The ribonuclease P protein component from a Clostridiales bacterium posed a mixed chemical problem. At this site, positively charged lysines and arginine lay among tyrosines and small hydrophobic side chains, so a binder had to cover nonpolar surface without stranding the charges beside it.

Target sequence: MKINTIRENHLFTRTYKKGKTSVQKPLVVYFLKDSRRSTGLRVGLTVNKKLGGAVERNRVRRILREAFRTIVLAYPELQQSGGLMIIVARSAAFGSQVKTQDMTVALKRALENLGLV

Starting sequence of the 92-residue minibinder: DVERLRRLVEEFKKLLAEVIESGQDEALAQEALRVFKEIQDIIDKHPDDPDYQKLMDLVMRAFPAVIAGGDYEEPFRALQQESDDVLRLIEQ

Predicted structure:
Amino acid sequence: MKINTIRENHLFTRTYKKGKTSVQKPLVVYFLKDSRRSTGLRVGLTVNKKLGGAVERNRVRRILREAFRTIVLAYPELQQSGGLMIIVARSAAFGSQVKTQDMTVALKRALENLGLV
Amino acid sequence: DVERLRRLVEEFKKLLAEVIESGQDEALAQEALRVFKEIQDIIDKHPDDPDYQKLMDLVMRAFPAVIAGGDYEEPFRALQQESDDVLRLIEQ
């Protein structure tokens, strides 16, 4: 499965400013619909360096990617949503008991609140 | 709108401080999001006004950083220290 990523800083800024937002305990999701994008959904995963050391941040990034992949496999139409999505880890994501399943549940709830799944 | 904008910005600063103090409490973050969107709605009516856009920049730097819990100190300080002067310019 290929995940089309956001690479441009101005697209991150635009999504933060204009996107719909859902806040969950371990993460926040920003989504900006863009019907002009023929390539479908583009996703940015963000883990701020102040939240933890490199090992912990890499673990949280891996958990986020696994959660996103799980949801896309269950809801393949999500890739066709046409827009920009930023998924940002919150401090609660760094708890030692937080597993991929916890992140997947939170991400699914956020996407349900945004009307994407 | 200008008087409401000042009240919203003051409420926003208070909510962000409470989010920080609570360790990014989810309910407080949700409340800060609602106020953020109200500020955004007002500012969006003035897309070419540089003072409104300056205020949006201050708010936009602070909000995502505080909600996530990282690198928020400088943008939050800037919001607290500069927003009143920007609001005075808007009120002229």

All structures and outcomes here came from prediction rather than measurement, and real binding may differ. Each step was made on the baseline, the best design up to that point. The first baseline was the starting design, which the model could not place reliably on the target.

## Step 1: Q30H, K37E, A68L

Q30H and K37E in helix 2, with A68L in helix 3, gave a predicted loss of binding relative to the baseline. They introduced an imidazole, reversed a charge and enlarged a hydrophobic side chain. Neither design docked convincingly, so contacts could not explain the loss, and the mutations were dropped.

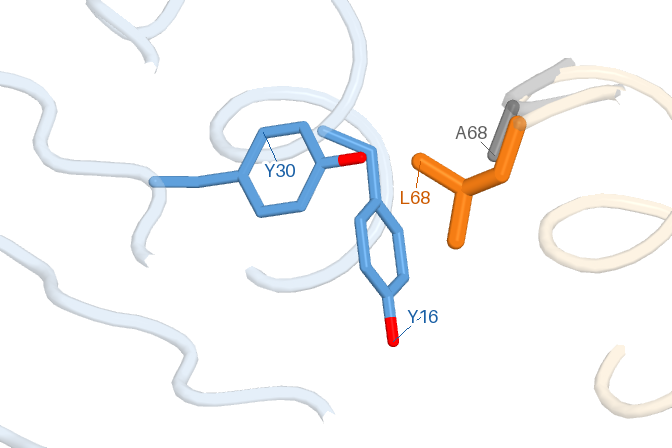
A68L near target Tyr16 and Tyr30, with the old binder laid onto the new pose (old side chain gray, new orange, target residues blue). These views use one predicted model apiece and draw its polar contacts as dashes; some don't hold up in repeat predictions, and the text doesn't count them.

## Step 2: A27E, F36Y, K37E

A27E, F36Y and K37E, all in helix 2, made the binder bind far better in the prediction. A defined pose emerged, in which the new hydroxyl of binder Tyr36 could account for a hydrogen bond to the backbone of target Tyr16. Binder Glu37 only grazed target Thr21, and binder Glu27 made no lasting contact.

The added negative charge may have suited this basic surface, although K37E had also been in the unsuccessful first step. No single mutation could be credited, and all three entered the baseline.

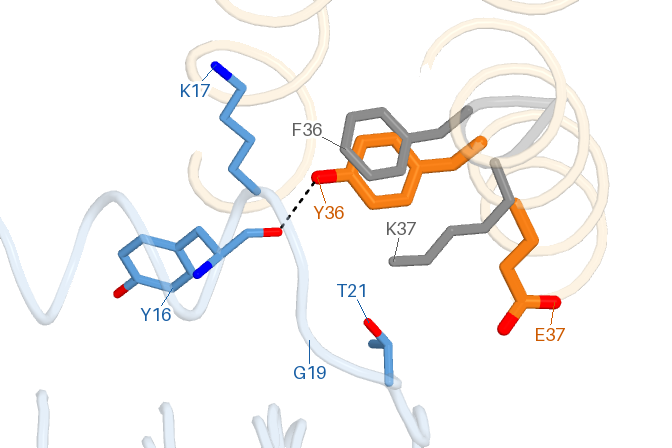
K37E and F36Y with target Tyr16, Lys17, Gly19 and Thr21.

## Step 3: L33I

As for L33I, in helix 2, the binder was expected to bind about as well as before. Both isomers rested against target Thr21 and Val23, suggesting that this patch accepted either branching pattern. Nearby contacts shifted: binder Glu37 gained a hydrogen bond to the backbone of target Thr21, while binder Ile67 stopped packing on target Val23 and Arg90. The baseline kept leucine.

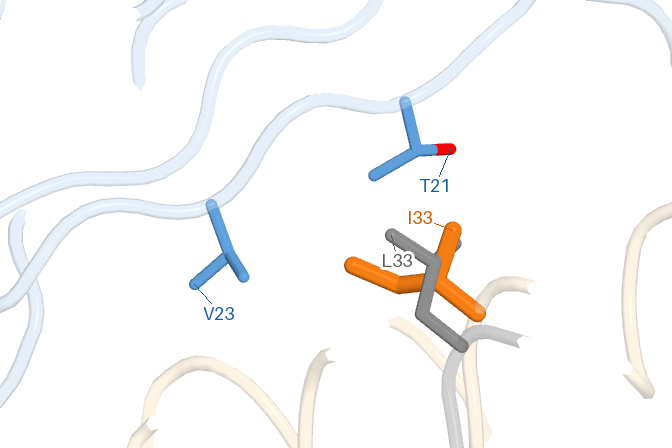
L33I with target Thr21 and Val23.

## Step 4: E26N, Q40K, D57T

With E26N and Q40K in helix 2 and D57T in helix 3, the modelled interface was weaker than the baseline's. Binder Asn26 still lay against target Lys25 and added a hydrogen bond to target Arg90. At binder position 40, the hydrogen bond moved from the backbone of target Lys17 to that of Gly19. Binder Thr57 lost the salt bridge that aspartate had made with target Lys17.

Each mutation made the binder less negative, plausibly a poor match for this site. None was kept.

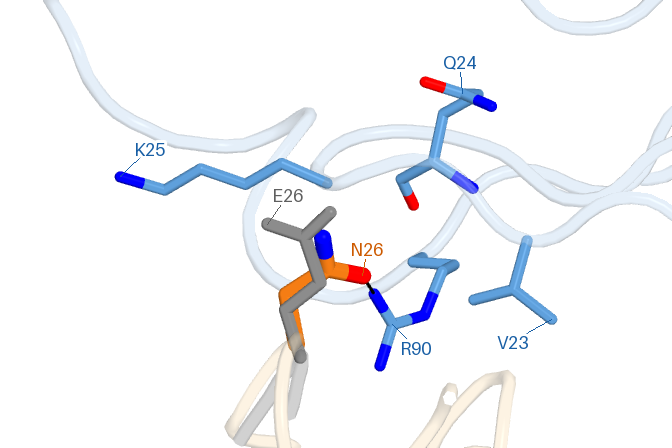
E26N with target Val23, Gln24, Lys25 and Arg90.

## Step 5: P64V

The P64V variant, altered in helix 3, showed a predicted gain in binding over the baseline. Valine packed against target Tyr16 and Tyr30, as proline had. Unlike proline, it has a backbone NH, so it may have steadied the helix while remaining compact and hydrophobic.

Elsewhere, binder Glu26 gained a salt bridge with target Arg90, binder Gln24 switched from backbone to side chain in hydrogen bonding to that arginine, and binder Gln40 reached the backbone of target Gly19. Binder Gln30 lost its packing on target Val23, and binder Asp71 its hydrogen bond to target Asn48. P64V joined the baseline.

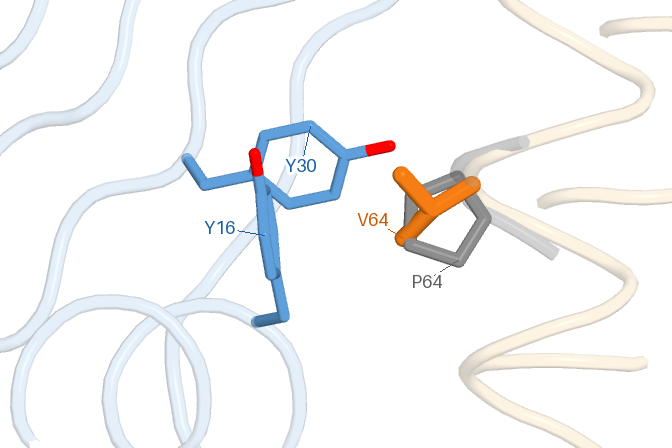
P64V with target Tyr16 and Tyr30.

## Step 6: Q24F, A29G, D71Y

The loop mutations Q24F and D71Y, with A29G in helix 2, made computed binding far worse. Binder Gln24 had hydrogen bonded to target Arg90, binder Ala29 had brushed it, and binder Asp71 had leaned on target Lys50. The variant had no dependable pose. Phenylalanine's inability to replace that hydrogen bond, or glycine's tendency to loosen helices, could have contributed. The set was dropped.

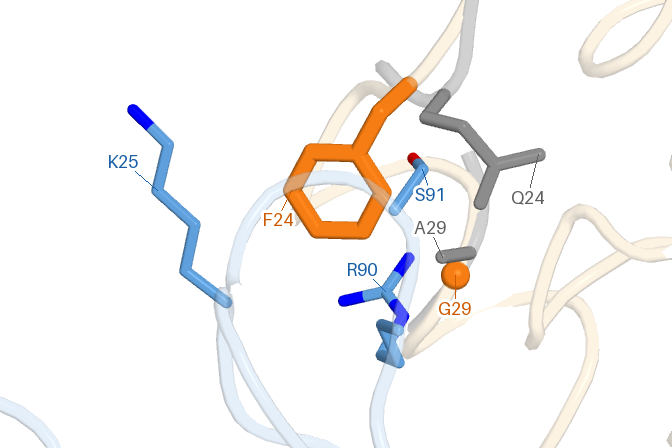
Q24F and A29G near target Lys25, Arg90 and Ser91, with the variant laid onto the earlier design's pose.

## Step 7: M60F

With M60F in helix 3, the binder ended up with far worse predicted binding. Methionine had packed against target Tyr16 and Lys17, whereas the variant could not be placed with confidence. A flexible chain probably fitted this space better than a rigid ring could, and methionine stayed.

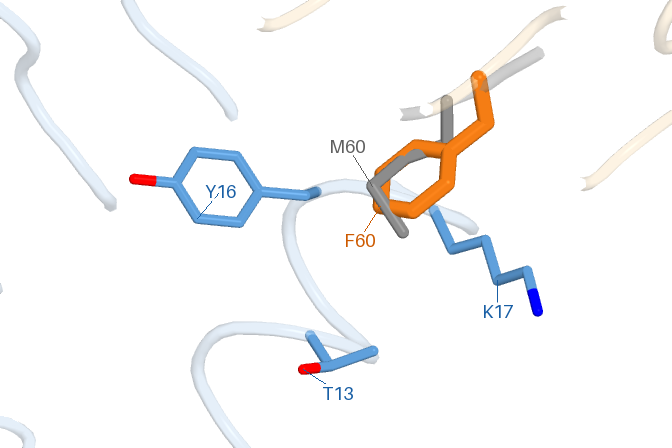
M60F with target Thr13, Tyr16 and Lys17.

## Step 8: E26D, V64I, I67Y

For E26D in helix 2 with V64I and I67Y in helix 3, the computed interface fell far below the baseline's. The shorter binder Asp26 kept its charge but lost hold of target Lys25 and Arg90. Binder Ile64 touched target Tyr16 but no longer Tyr30. Binder Tyr67 retained packing on target Val23 and its backbone hydrogen bond to target Arg90, but stopped packing on that arginine. Any of these losses could have mattered, and the baseline stood.

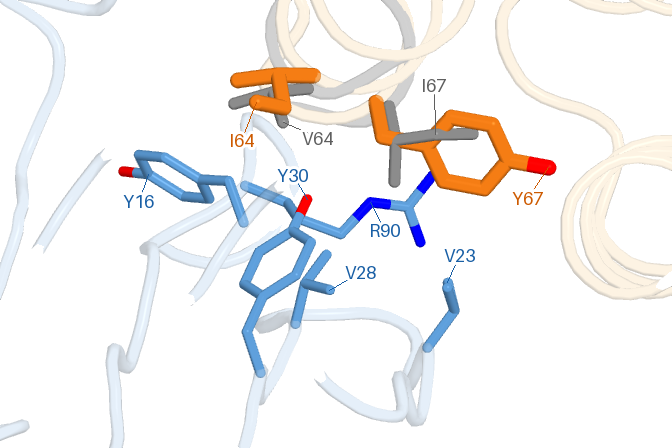
I67Y and V64I with target Tyr16, Val23, Val28, Tyr30 and Arg90.

## Step 9: I67M

Predicted binding of the I67M variant, changed in helix 3, was roughly level with the baseline. Methionine kept the contact with target Val23 and the backbone hydrogen bond to target Arg90, losing only the packing on Arg90. That packing therefore seemed dispensable and was unlikely to explain step 8 alone. Isoleucine remained.

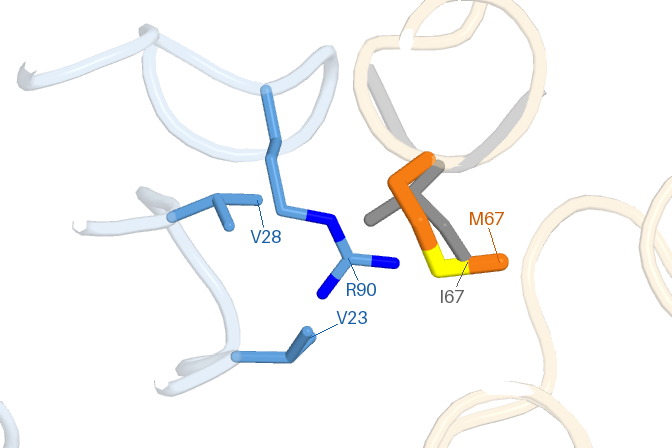
I67M with target Val23, Val28 and Arg90.

## Step 10: Q24N, A29V, Q40D

Q24N in a loop, with A29V and Q40D in helix 2, left the binder far worse at binding in the model. Binder Val29 gained packing on target Val23, but binder Asn24 lost the hydrogen bond to target Arg90. Binder Asp40 lost those to the backbone of target Lys17 and Gly19.

Both replacements for glutamine were shorter, and aspartate cannot donate to a backbone carbonyl, so reach and donor chemistry may have mattered more than charge. The mutations were discarded.

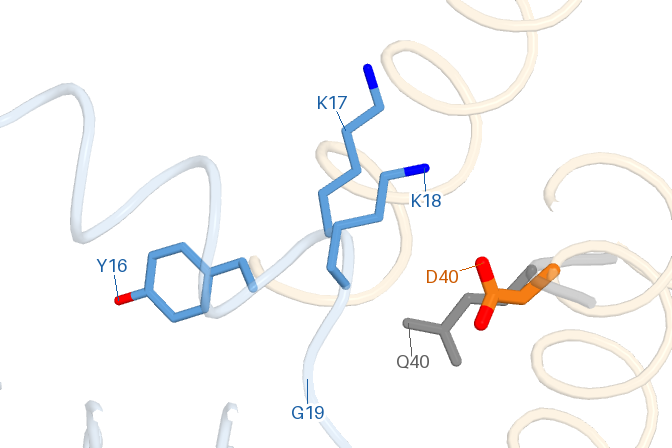
Q40D with target Tyr16, Lys17, Lys18 and Gly19.

## Step 11: A68Y

As for A68Y, in helix 3, the binder was predicted to bind far worse. Alanine had sat close enough to target Ser91 for their backbones to hydrogen bond. With tyrosine no reliable pose remained, suggesting that the ring obstructed this close approach. Alanine was retained.

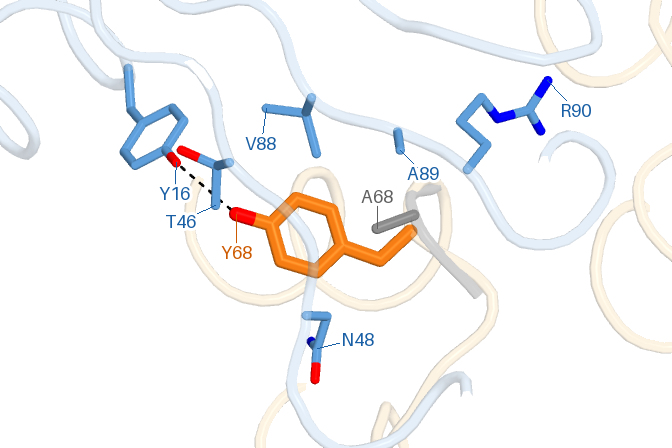
A68Y with target Tyr16, Thr46, Asn48, Val88, Ala89 and Arg90.

## Step 12: L33T, E37A, A68L

With L33T and E37A in helix 2 and A68L in helix 3, the modelled interface was much poorer than the baseline's. Binder Thr33 still met target Thr21 and Val23, while binder Ala37 lost a marginal contact with Thr21. Binder Leu68 kept the backbone bond to target Ser91 and added packing on target Asn48 and Leu51.

The extra packing did not rescue the design, which also lost the salt bridge between binder Asp44 and target Lys18. The baseline was unchanged.

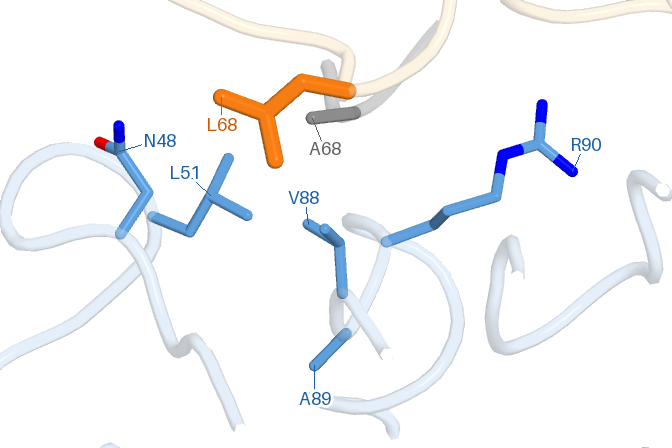
A68L with target Asn48, Leu51, Val88, Ala89 and Arg90.

## Step 13: E26Q

For the E26Q variant, altered in helix 2, the prediction was approximate parity with the baseline. Glutamine gave up the packing on target Lys25 and the salt bridge with target Arg90, but hydrogen bonded to Arg90 and the backbone of target Val23. A neutral polar side chain of the same length apparently served as well as the acid. The baseline kept glutamate.

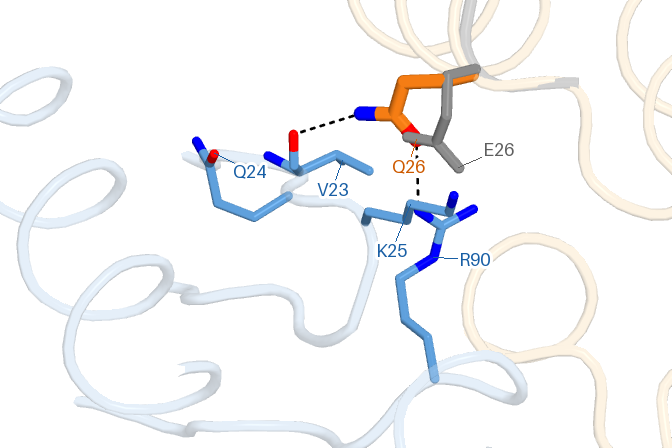
E26Q with target Val23, Gln24, Lys25 and Arg90.

## Step 14: E26N, Q40E, A68M

E26N and Q40E in helix 2, with A68M in helix 3, sharply weakened predicted binding. The model no longer settled on a pose, so the original residues' links to target Arg90, Lys17, Gly19 and Ser91 could not be traced. The set shortened binder position 26, removed a hydrogen-bond donor at 40 and added bulk at 68, all plausible liabilities. It was not adopted.

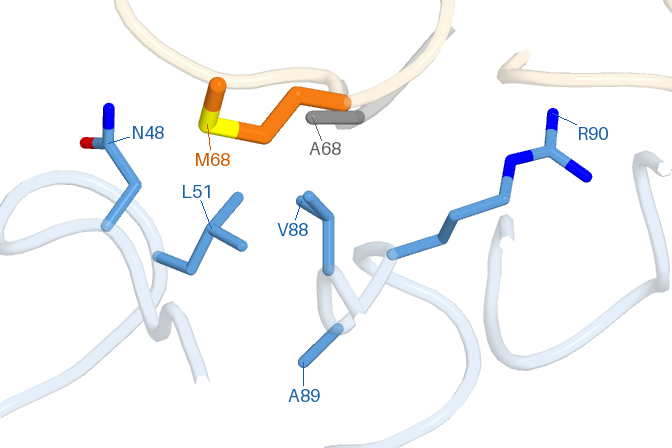
A68M with target Asn48, Leu51, Val88, Ala89 and Arg90.

## Step 15: E26L, I67F, A68S

With E26L in helix 2 and I67F and A68S in helix 3, the binder ended up binding far worse in the prediction. Binder Leu26 lay along target Val23, Gln24 and Lys25 but could not pair with Arg90. Binder Phe67 kept only its contact with target Val23, and binder Ser68 lost the backbone bond to target Ser91.

A new salt bridge between binder Asp71 and target Lys50 apparently could not offset these losses, and the mutations were dropped.

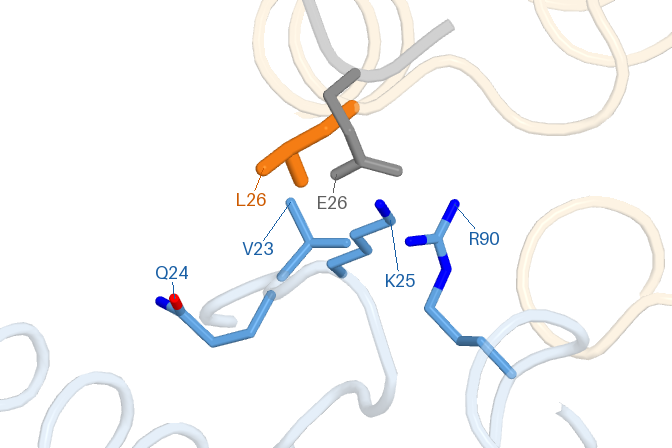
E26L with target Val23, Gln24, Lys25 and Arg90.

## Step 16: Q30H, M56R, A68D

For Q30H in helix 2 with M56R and A68D in helix 3, the predicted interface was far weaker than the baseline's. Binder His30 preserved the hydrogen bond to the backbone of target Val23 and added packing there. Binder Arg56 lay against target Lys17 as methionine had, now bringing like charges together. Binder Asp68 traded the backbone bond to target Ser91 for a hydrogen bond to target Tyr30 and packing on Tyr30 and Val88.

Burying that acid may have been costly. Binder Glu26, Tyr36 and Gln40 also lost polar contacts, and the baseline held.

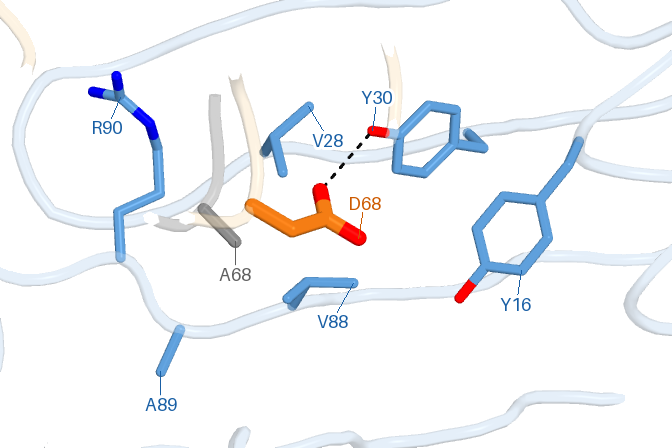
A68D with target Tyr16, Val28, Tyr30, Val88, Ala89 and Arg90.

## Step 17: Q53R, A68G, D71Y

Q53R and A68G in helix 3, with D71Y in a loop, gave a large predicted loss against the baseline. Binder Arg53 lost glutamine's hydrogen bond to target Lys17, perhaps through charge repulsion. Binder Tyr71 still packed on target Lys50, without aspartate's complementary charge. Binder Gly68 lacked the backbone bond to target Ser91, hinting that smallness alone was not enough there. None was carried forward.

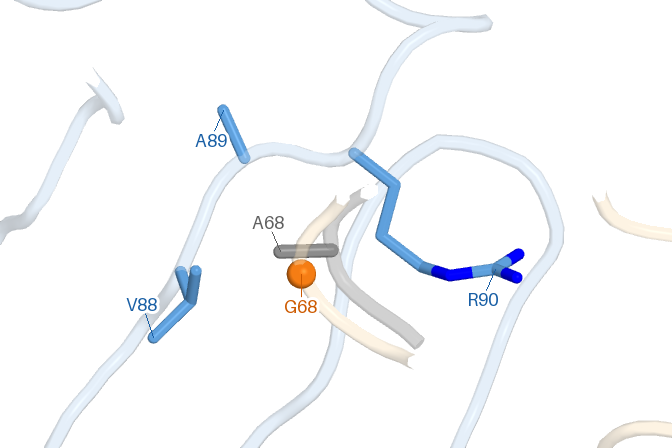
A68G with target Val88, Ala89 and Arg90.

## Step 18: F63H, I67V, D71R

F63H and I67V in helix 3, with D71R in a loop, made the expected binding far worse. Binder His63 kept contact with target Tyr30 but lost Thr21. Binder Val67 retained its packing on target Val23 and backbone bond to target Arg90, though not its packing on Arg90. Binder Arg71 took aspartate's place against target Lys50, pairing two positive charges.

Binder Gln24 gained hydrogen bonds to target Ser91, but the salt bridge from binder Glu26 and the backbone bond from binder Ala68 disappeared. Reduced hydrophobic cover and repulsion may both have contributed, and the set was dropped.

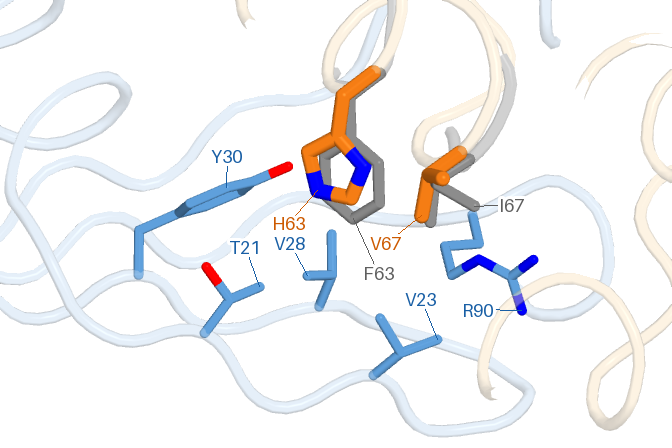
I67V and F63H with target Thr21, Val23, Val28, Tyr30 and Arg90.

## The resulting design

The best design was the baseline from step 5, carrying A27E, F36Y, K37E and P64V. It had a confidently modelled interface and far better predicted binding than the start.

Final sequence: DVERLRRLVEEFKKLLAEVIESGQDEELAQEALRVYEEIQDIIDKHPDDPDYQKLMDLVMRAFVAVIAGGDYEEPFRALQQESDDVLRLIEQ

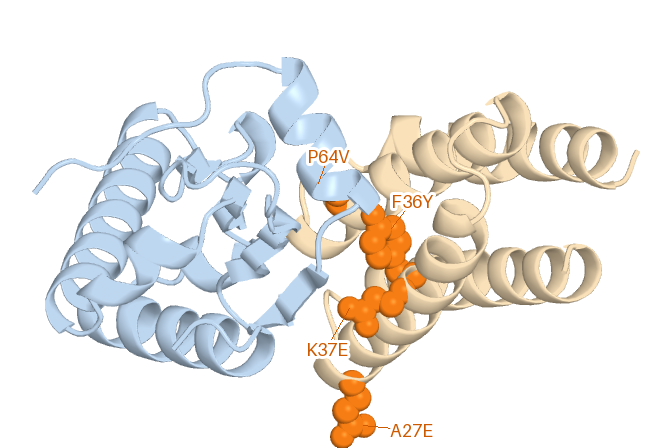
The whole final complex, with the target pale blue, the binder pale orange and the side chains that differ from the start as orange spheres.

## What the predictions favored

The predictions favored a closely fitted hydrophobic center over target Tyr16, Thr21, Val23 and Tyr30. On the binder, this meant flexible methionine at 60, phenylalanine at 63, compact valine at 64, leucine or isoleucine at 33, and isoleucine or methionine at 67. Alanine at binder position 68 allowed backbone pairing with target Ser91, and every variant replacing it fared worse, although only tyrosine was tried alone.

Around that center, they favored polar side chains with enough reach. Binder Gln30, Tyr36 and Gln40 hydrogen bonded to the target backbone, while binder Gln24 and either glutamate or glutamine at 26 engaged target Arg90. Binder Asp44 paired with target Lys18, binder Gln53, Met56 and Asp57 surrounded target Lys17, and binder Asp71 lay against target Lys50.

The clearest things to avoid were phenylalanine at binder position 60 and tyrosine at 68. Shortening the polar side chains at 24, 26 or 40 and placing positive charges beside the target's lysines also looked unfavorable, though that evidence came only from combined mutations.